Mutating an antibody Fv against a bacterial lipoprotein

We start with an antibody Fv that sits on a bacterial lipoprotein mainly through its VL loops, with CDR-H3 of VH alongside. Everything said here about structure and binding comes from computed predictions, not measurements.

The target, possibly a single domain of the protein: MFTGVKVFSATKAKEREELGENVTRWLKSNSDLEIVDRVVCQSSDNEFHCYTLVLFYKHGKSEQAAPQS

The starting design: VH: EVQLLESGGGLVQPGGSLRLSCAASGFTVSSYVMSWVRQAPGKGLEWVSSIRGGSGKTYYADSVKGRFTISRDNSKNTLYLQMNSLRAEDTAVYYCARASKKGDDLGFPMGVWGQGTTVTVSS VL: QAVLTQPASLSASPGASASLTCTLRSGISVEFYSIYWYQQKPGSPPQYLLRYLDDSLKQQGSGVPSRFSGSKDASANAGILLISGLQSEDEADYYCMILHDDGHVFGGGTKLTVL

Folding the sequences together gives this model.
């Protein structure tokens, strides 16, 4: 059902502040990929608070040959 | 057979205008993202403009925004680049390119290229 | 500051490998971009070679030999085009490209000489 996975993690405050922008930039820069699912996780320990977003995507086969001559 | 044939290049003075054409065969222009890419003599490639298939939404490099207009005529299966207020730095070979895959996505690579047409802007 | 930077030239021997780099400017991370590669031989239009996002997405252009491959060097913030088993016909200009802010952005190109 999916052929690739992209994981975003944010453990520091600056990373958390930038997470949405980074996800959006990845989606826009790879807009031909079909997002088929996502999972959001949060974990914490005494030192770190981590947000993890996992995007599951699929891509088509290589484009058929386009003649150049 | 898929082909792109650019025309309309030539010599023009600064401040002048030209319209480039890209005649397409073997596919329907409105089904693909179409682009113009230029290359100044001895220099690298520079993307100029794209028009999305279907929607026809247009995009421009900052260097040409407000001066150049990309368009298409579906009845003639032809892509155009109207170039106004030309400057010496617009001197280049202009290539027409088609996305490798049918659809409306800018993320498809430029898989089919024409031979280019030369524009020279000089006084 | 240029969005993509490539060395102007590179030389390598027939049969060897060449590693062509495409460095993204500070403030944008190679992690988030597919790196597209194009080859241009003298007097000809460019040709699409391949796209590399990560190990899950590698797309070879039609007819492009498997000795052309893509990768990334995260510590250098760079995309990499590797050409192994160099042949004389690989002598060409090579451009990287990304889709950035709804536009295509090319690097300045690297002239590869096969000596």
């Amino acid at each position: 059902m999916f052929t690739g996975v992209k994981v975003f993690s944010a453990t520091k405050a600056k990373e958390r502040e930038e997470l949405g922008e980074n996800v959006t930039r990845w989606l826009k820069s790879n807009s031909d990929l079909e997002i088929v699912d996502r999972v959001v996780c949060q974990s914490s320990d005494n030192e770190f608070h981590c947000y993890t977003l996992v995007l599951f995507y699929k891509h088509g086969k290589s484009e058929q040959a386009a003649p150049q001559s | 057979e898929v082909q792109l044939l650019e025309s309309g290049g030539g010599l023009v003075q600064p401040g002048g205008s030209l319209r480039l054409s890209c005649a397409a065969s073997g596919f329907t222009v409105s089904s693909y993202v179409m682009s113009w890419v230029r290359q100044a003599p001895g220099k690298g490639l520079e993307w100029v403009s794209s028009i999305r298939g279907g929607s026809g939404k247009t995009y421009y490099a900052d260097s040409v925004k407000g001066r150049f207009t990309i368009s298409r005529d579906n009845s003639k299966n032809t892509l155009y680049l109207q170039m106004n207020s030309l400057r010496a730095e617009d001197t280049a070979v202009y290539y027409c390119a088609r996305a490798s895959k049918k659809g409306d996505d800018l993320g498809f690579p430029m898989g089919v290229w024409g031979q280019g047409t030369t524009v020279t802007v000089s006084s | 500051q240029a969005v993509l930077t490539q060395p102007a030239s590179l030389s390598a021997s027939p049969g060897a490998s060449a590693s062509l780099t495409c460095t993204l400017r500070s403030g944008i991370s190679v992690e988030f971009y597919s790196i597209y590669w194009y080859q241009q031989k003298p007097g000809s239009p460019p040709q699409y070679l391949l796209r590399y996002l990560d190990d899950s997405l590698k797309q070879q252009g039609s007819g492009v030999p498997s000795r052309f491959s893509g990768s990334k060097d995260a510590s250098a913030n760079a995309g990499i085009l590797l050409i192994s088993g160099l042949q004389s016909e690989d002598e060409a200009d090579y451009y990287c490209m990304i889709l950035h802010d709804d536009g295509h952005v090319f690097g300045g190109g690297t002239k590869l000489t096969v000596l």

Numbering runs sequentially along each chain and follows no antibody scheme. VL Phe32, Tyr33 and Leu53 gather around the target's helix, which carries Arg25, Trp26 and Ser29, while VL Leu57 rests against the target's Leu33 and His59. VL Glu31, Arg51 and Asp101 form salt bridges to the target's Lys6, Asp32 and Arg25, respectively. VH Asp105 and Phe108 also meet that Asp32.

1. We begin with VH V112I, and predicted binding is essentially unchanged. Val112, in CDR-H3, only grazes the target's Ala66 and Gln68. The variant cannot be placed reliably, so we cannot say what the extra methyl group does. The starting design remains our baseline.

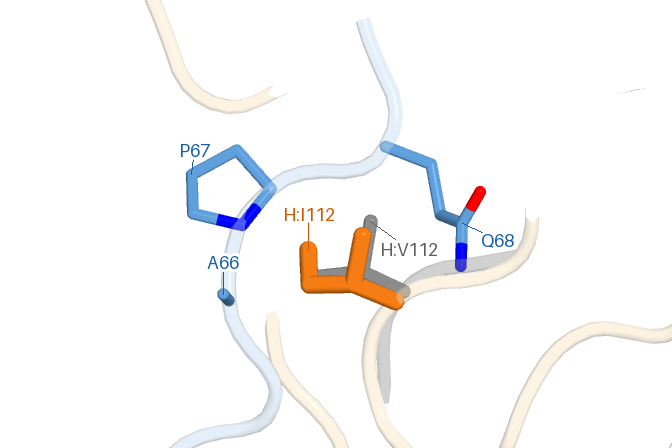
VH V112I is shown near the target's Ala66, Pro67 and Gln68, with the old side chain gray, the new one orange and target residues blue. The close-ups each come from a single predicted structure, whose polar contacts are dashed; the text counts only contacts that most of the models share.

2. With VL Y33E/L53W, computed binding goes down. In the baseline, Tyr33 hydrogen-bonds to the target's Arg25 and lies against it and Ser29, while Leu53 contacts the target's Trp26 and Asn30. The new pose is uncertain, and the cost could come from losing a ring at one site, adding bulk at the other, or both.

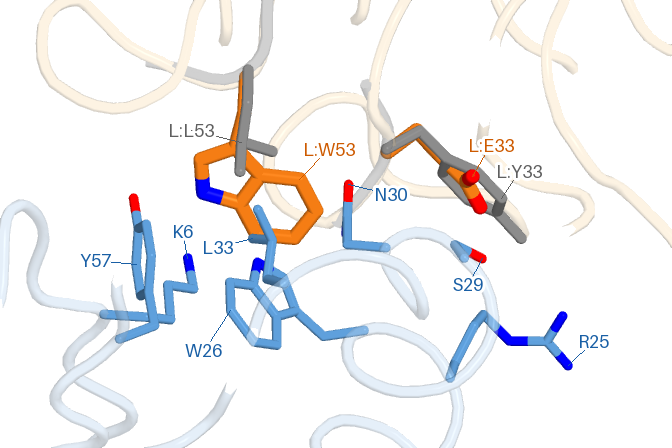
VL Y33E/L53W is laid onto the earlier pose, with target residues including Arg25, Trp26, Ser29 and Asn30.

3. VL D54F is predicted to be harmful. Asp54, in CDR-L2, hydrogen-bonds to the target's Tyr57. A phenylalanine side chain cannot make that bond, which is a plausible cause, although there is no dependable structure of the variant to check.

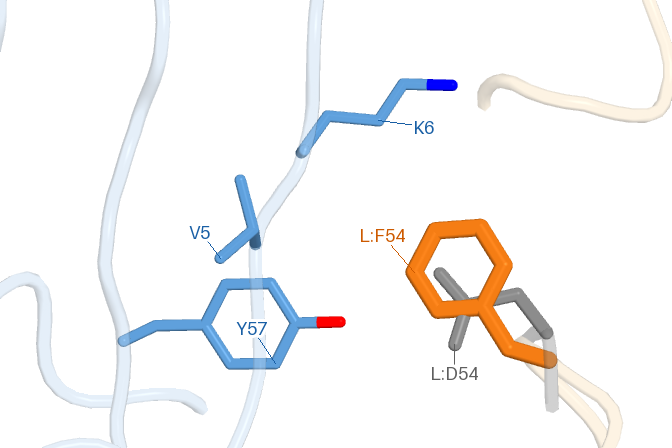
VL D54F appears beside the target's Val5, Lys6 and Tyr57.

4. Next is VH K101G, and predicted binding is stronger. The lysine in CDR-H3 leans on the target's Glu63, whereas glycine only brushes Lys61, Ser62 and Glu63. These contacts do not explain the gain, though glycine may let the loop adopt a more comfortable shape. This variant becomes the baseline.

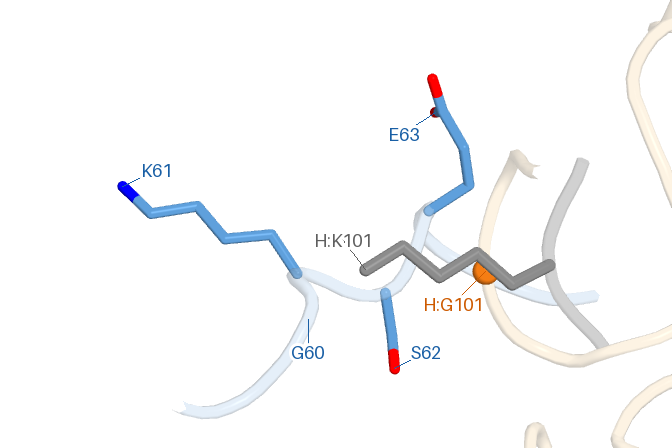
VH K101G is drawn with the target's Gly60 through Glu63.

5. VL Y36D sends computed binding sharply down. Tyr36, in CDR-L1, makes only glancing contact with the target's Asp32, and the variant has no well-defined pose. An aspartate here might be repelled by Asp32, or the missing ring might have supported the neighboring loops.

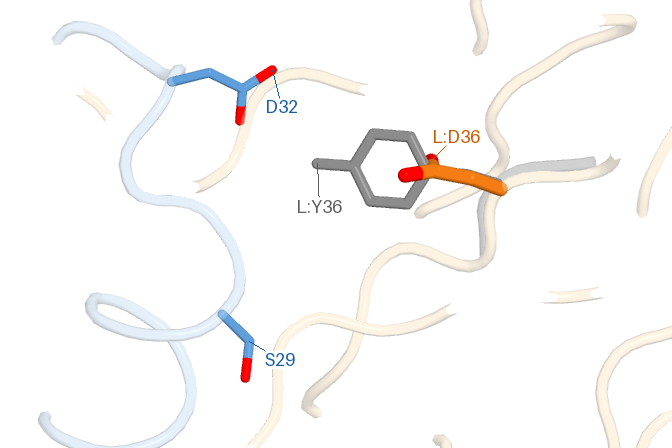
VL Y36D is shown with the target's Ser29 and Asp32.

6. For VL Y33W, predicted binding is much weaker. Tyr33 lies against Arg25 and Ser29 of the target's helix, and where tryptophan would sit is unresolved. Being aromatic is apparently not enough here, so tyrosine's size or its hydroxyl may matter.

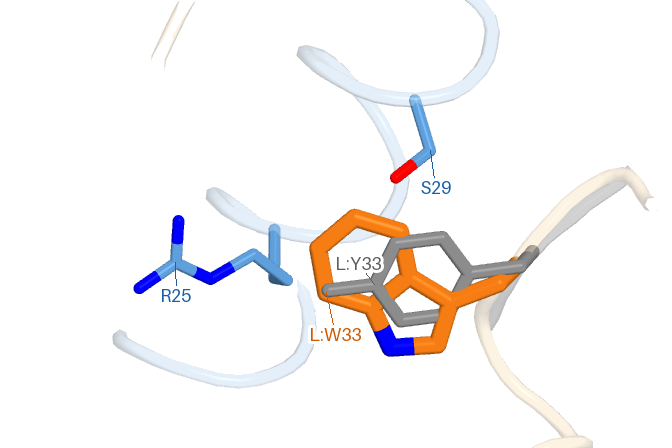
VL Y33W appears next to the target's Arg25 and Ser29.

7. VL L53F is strongly disfavored by the calculation. Leu53, in CDR-L2, nestles against the target's Trp26 and Asn30. No trustworthy pose emerges for phenylalanine, but a broad, flat ring may not fit a space that suits a branched side chain.

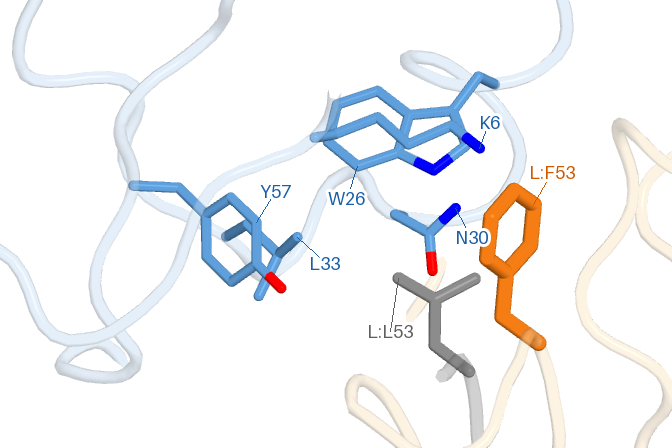
VL L53F is shown among target residues including Trp26, Asn30 and Leu33.

8. At the same position, VL L53Y is predicted to be very harmful. Again, no reliable arrangement replaces leucine's contact with the target's Trp26 and Asn30. Phenylalanine and tyrosine each lose alone, and tryptophan loses as part of a pair, which suggests limited room for a ring.

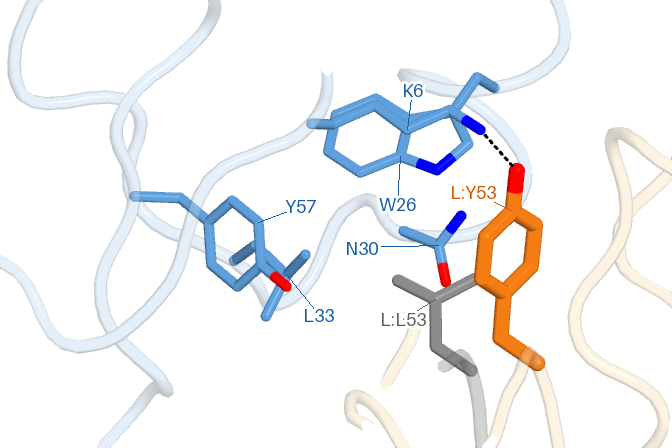
VL L53Y is drawn with target residues including Trp26, Asn30 and Tyr57.

9. Further along that loop we have VL L57F, and computed binding goes up. Phenylalanine keeps leucine's contacts with the target's Leu33 and His59 and also reaches the target's Tyr57. The same substitution that is costly at VL position 53 seems here to cover more of a nonpolar, aromatic patch. We carry it forward.

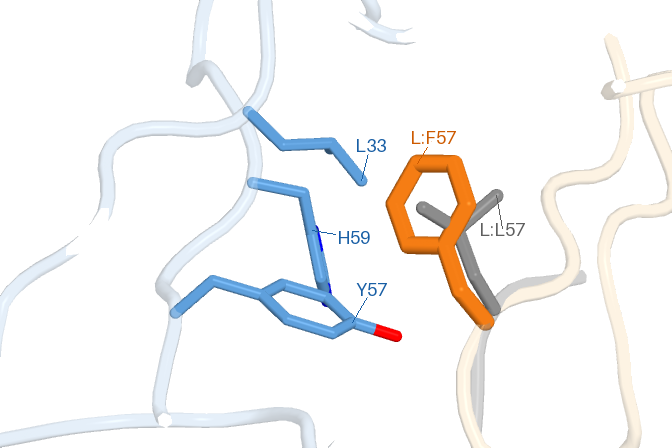
VL L57F appears with the target's Leu33, Tyr57 and His59.

10. VH F108Y is favored by the calculation. Both the old and the new ring in CDR-H3 rest against the target's Asp32, so the contacts offer no clear reason. A hydroxyl may suit these polar surroundings, though no new hydrogen bond appears. Tyr108 joins the baseline.

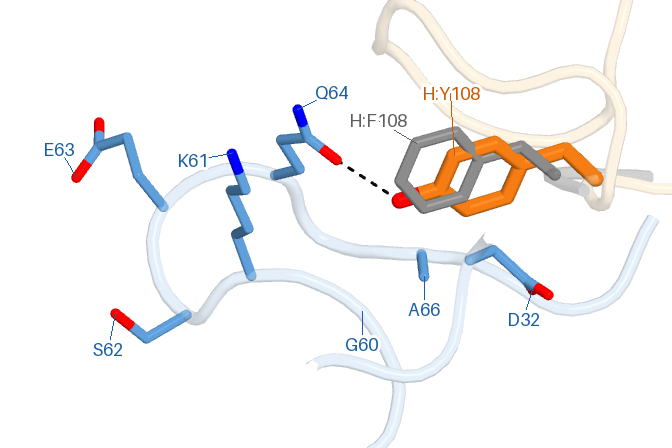
VH F108Y is shown with target residues including Asp32 and Gly60 through Gln64.

11. Now take VH D105K/VL H104Y, for which predicted binding is stronger. Asp105 hydrogen-bonds to the target's Ser31 and to the backbone of Asp32, but also holds its negative charge close to that aspartate's. Lys105 simply lies against Ser31. Meanwhile, the backbone of VH Leu106 gains hydrogen bonds to Ser31 and the Asp32 backbone, and VH Val2 meets the target's Ala66. VL position 104 has no persistent target contact before or after. Relief of charge repulsion is a reasonable inference, but neither mutation is tested alone, so the credit belongs to the pair. Both enter the baseline.

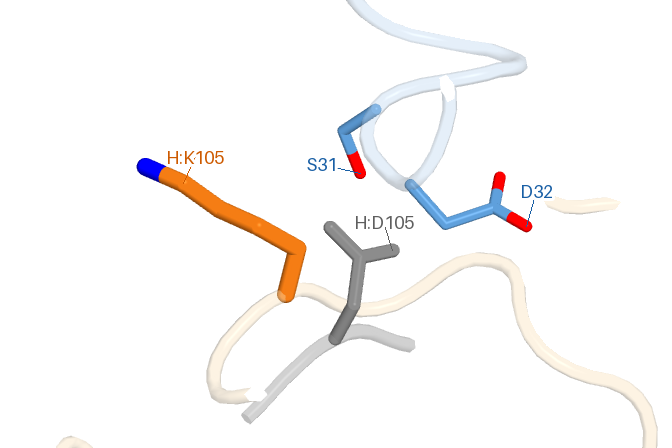
VH D105K is drawn beside the target's Ser31 and Asp32.

12. With VL H100W, predicted binding is weaker. His100, in CDR-L3, skims the target's Arg25, while tryptophan finds no lasting contact. Backbone hydrogen bonds also disappear between VH Leu106 and the target's Asp32, and between VL Ser34 and the target's Asn30. The larger ring may be disturbing nearby loops.

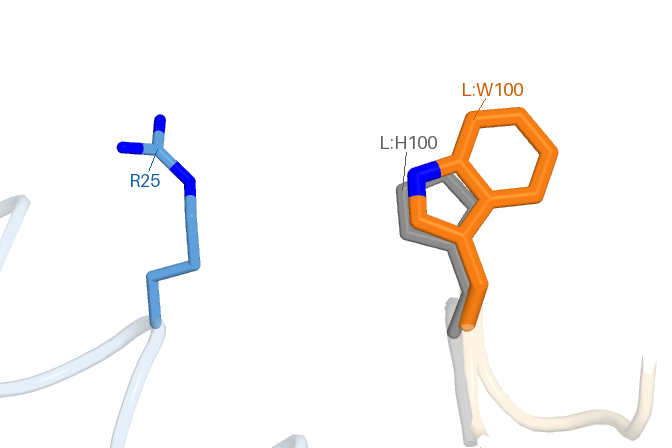
VL H100W is shown near the target's Arg25.

13. Computed binding goes down steeply for VH V33R/K102L. Position 33 has no stable target contact in either form, and Lys102's faint contact with the target's Glu63 is lost. Elsewhere, VH Val2 leaves the target's Ala66, VH Leu106 loses its backbone bond to Asp32, and VH Tyr108 loses a contact it makes with the target's His59 in this baseline. That suggests a shift in how VH sits, although we cannot assign it to either mutation.

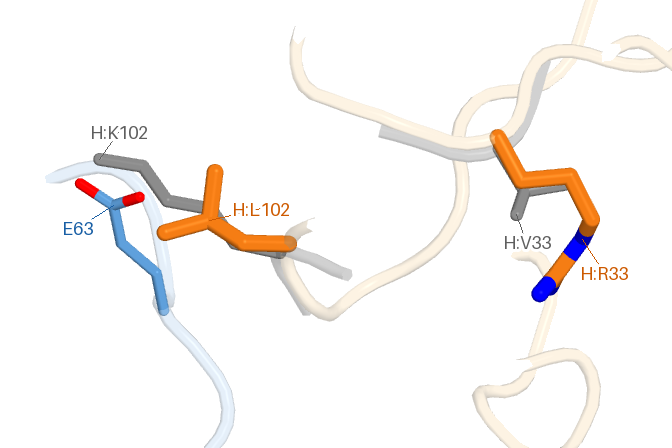
VH V33R/K102L appears with the target's Glu63, the old binder laid onto the new pose.

14. VH R52S is predicted to be harmless, with no clear gain. Neither arginine nor serine at this CDR-H2 position engages the target consistently. The contact between VH Val2 and the target's Ala66 drops away at no evident cost, and we keep the baseline.

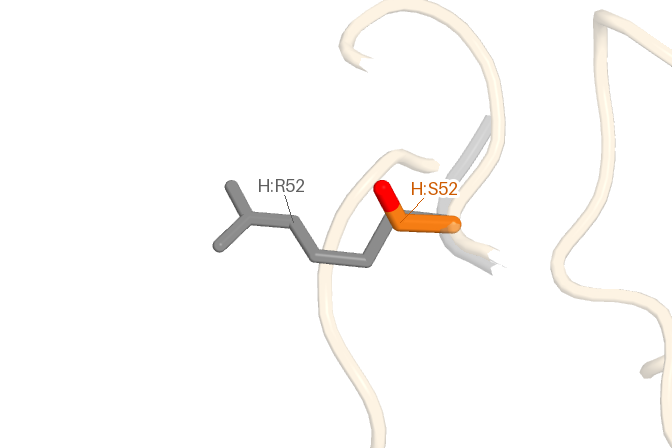
VH R52S is shown with no target residue close enough to be drawn.

15. VH Y32R leaves computed binding about level. Tyr32, in CDR-H1, lies against the target's Glu63 and hydrogen-bonds to it, while arginine forms a salt bridge instead. VH Val2 again loses the target's Ala66. The exchange appears roughly even, and the baseline stands.

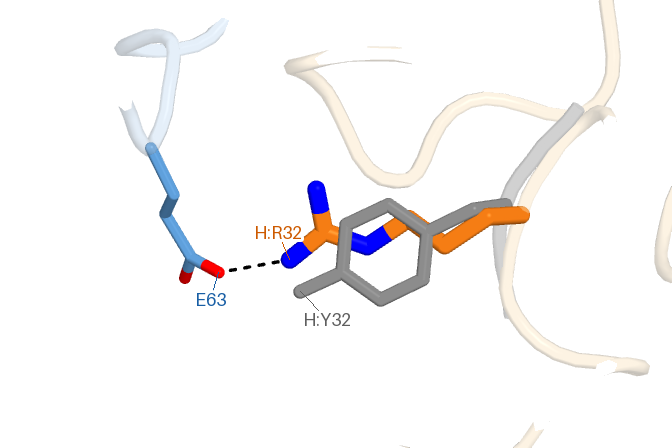
VH Y32R is drawn next to the target's Glu63.

The best design overall is variant 11, which carries VH K101G/D105K/F108Y and VL L57F/H104Y. Its predicted binding is much stronger than the starting design's, and its interface is modelled with confidence.

Its sequence: VH: EVQLLESGGGLVQPGGSLRLSCAASGFTVSSYVMSWVRQAPGKGLEWVSSIRGGSGKTYYADSVKGRFTISRDNSKNTLYLQMNSLRAEDTAVYYCARASGKGDKLGYPMGVWGQGTTVTVSS VL: QAVLTQPASLSASPGASASLTCTLRSGISVEFYSIYWYQQKPGSPPQYLLRYLDDSFKQQGSGVPSRFSGSKDASANAGILLISGLQSEDEADYYCMILHDDGYVFGGGTKLTVL

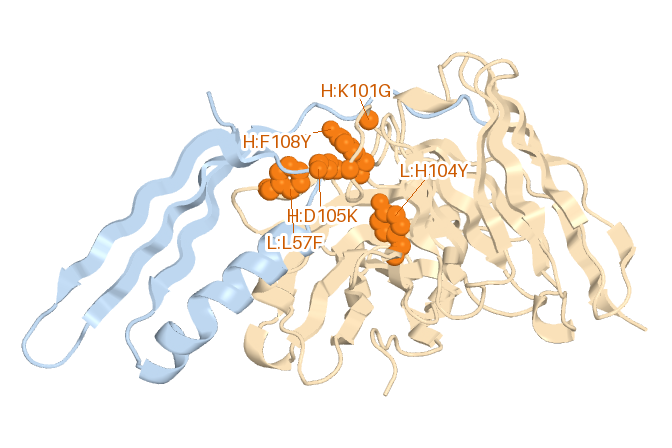
The whole final complex is shown with the target pale blue, the binder pale orange and the side chains that differ from the start as orange spheres.

So what does this target want from a binder? Around its helix, the predictions favor keeping tyrosine at VL 33, against Arg25 and Ser29, and a compact leucine at VL 53, against Trp26. They favor phenylalanine at VL 57, over the target's Leu33, Tyr57 and His59, and they favor retaining VL Tyr36 and Asp54. The ring of VL Phe32, the hydrogen bonds of VL Ser34 and the salt bridges of VL Glu31 and Arg51 also carry the modelled interface, though no variant tests them.

In VH, the predictions favor glycine at 101 and tyrosine at 108. Near the target's Asp32, they prefer lysine to aspartate at VH 105, at least together with VL Tyr104. The target's Glu63 is held by VH Tyr32, Arg98 and Ser100, and arginine serves about as well at VH 32.

The calculations advise against aromatic rings at VL 53, tryptophan at VL 33 or 100, phenylalanine at VL 54, aspartate at VL 36, and the VH V33R/K102L pair. Several of those positions hardly reach the target, so the predictions also favor preserving the residues that may hold the contacting loops in place.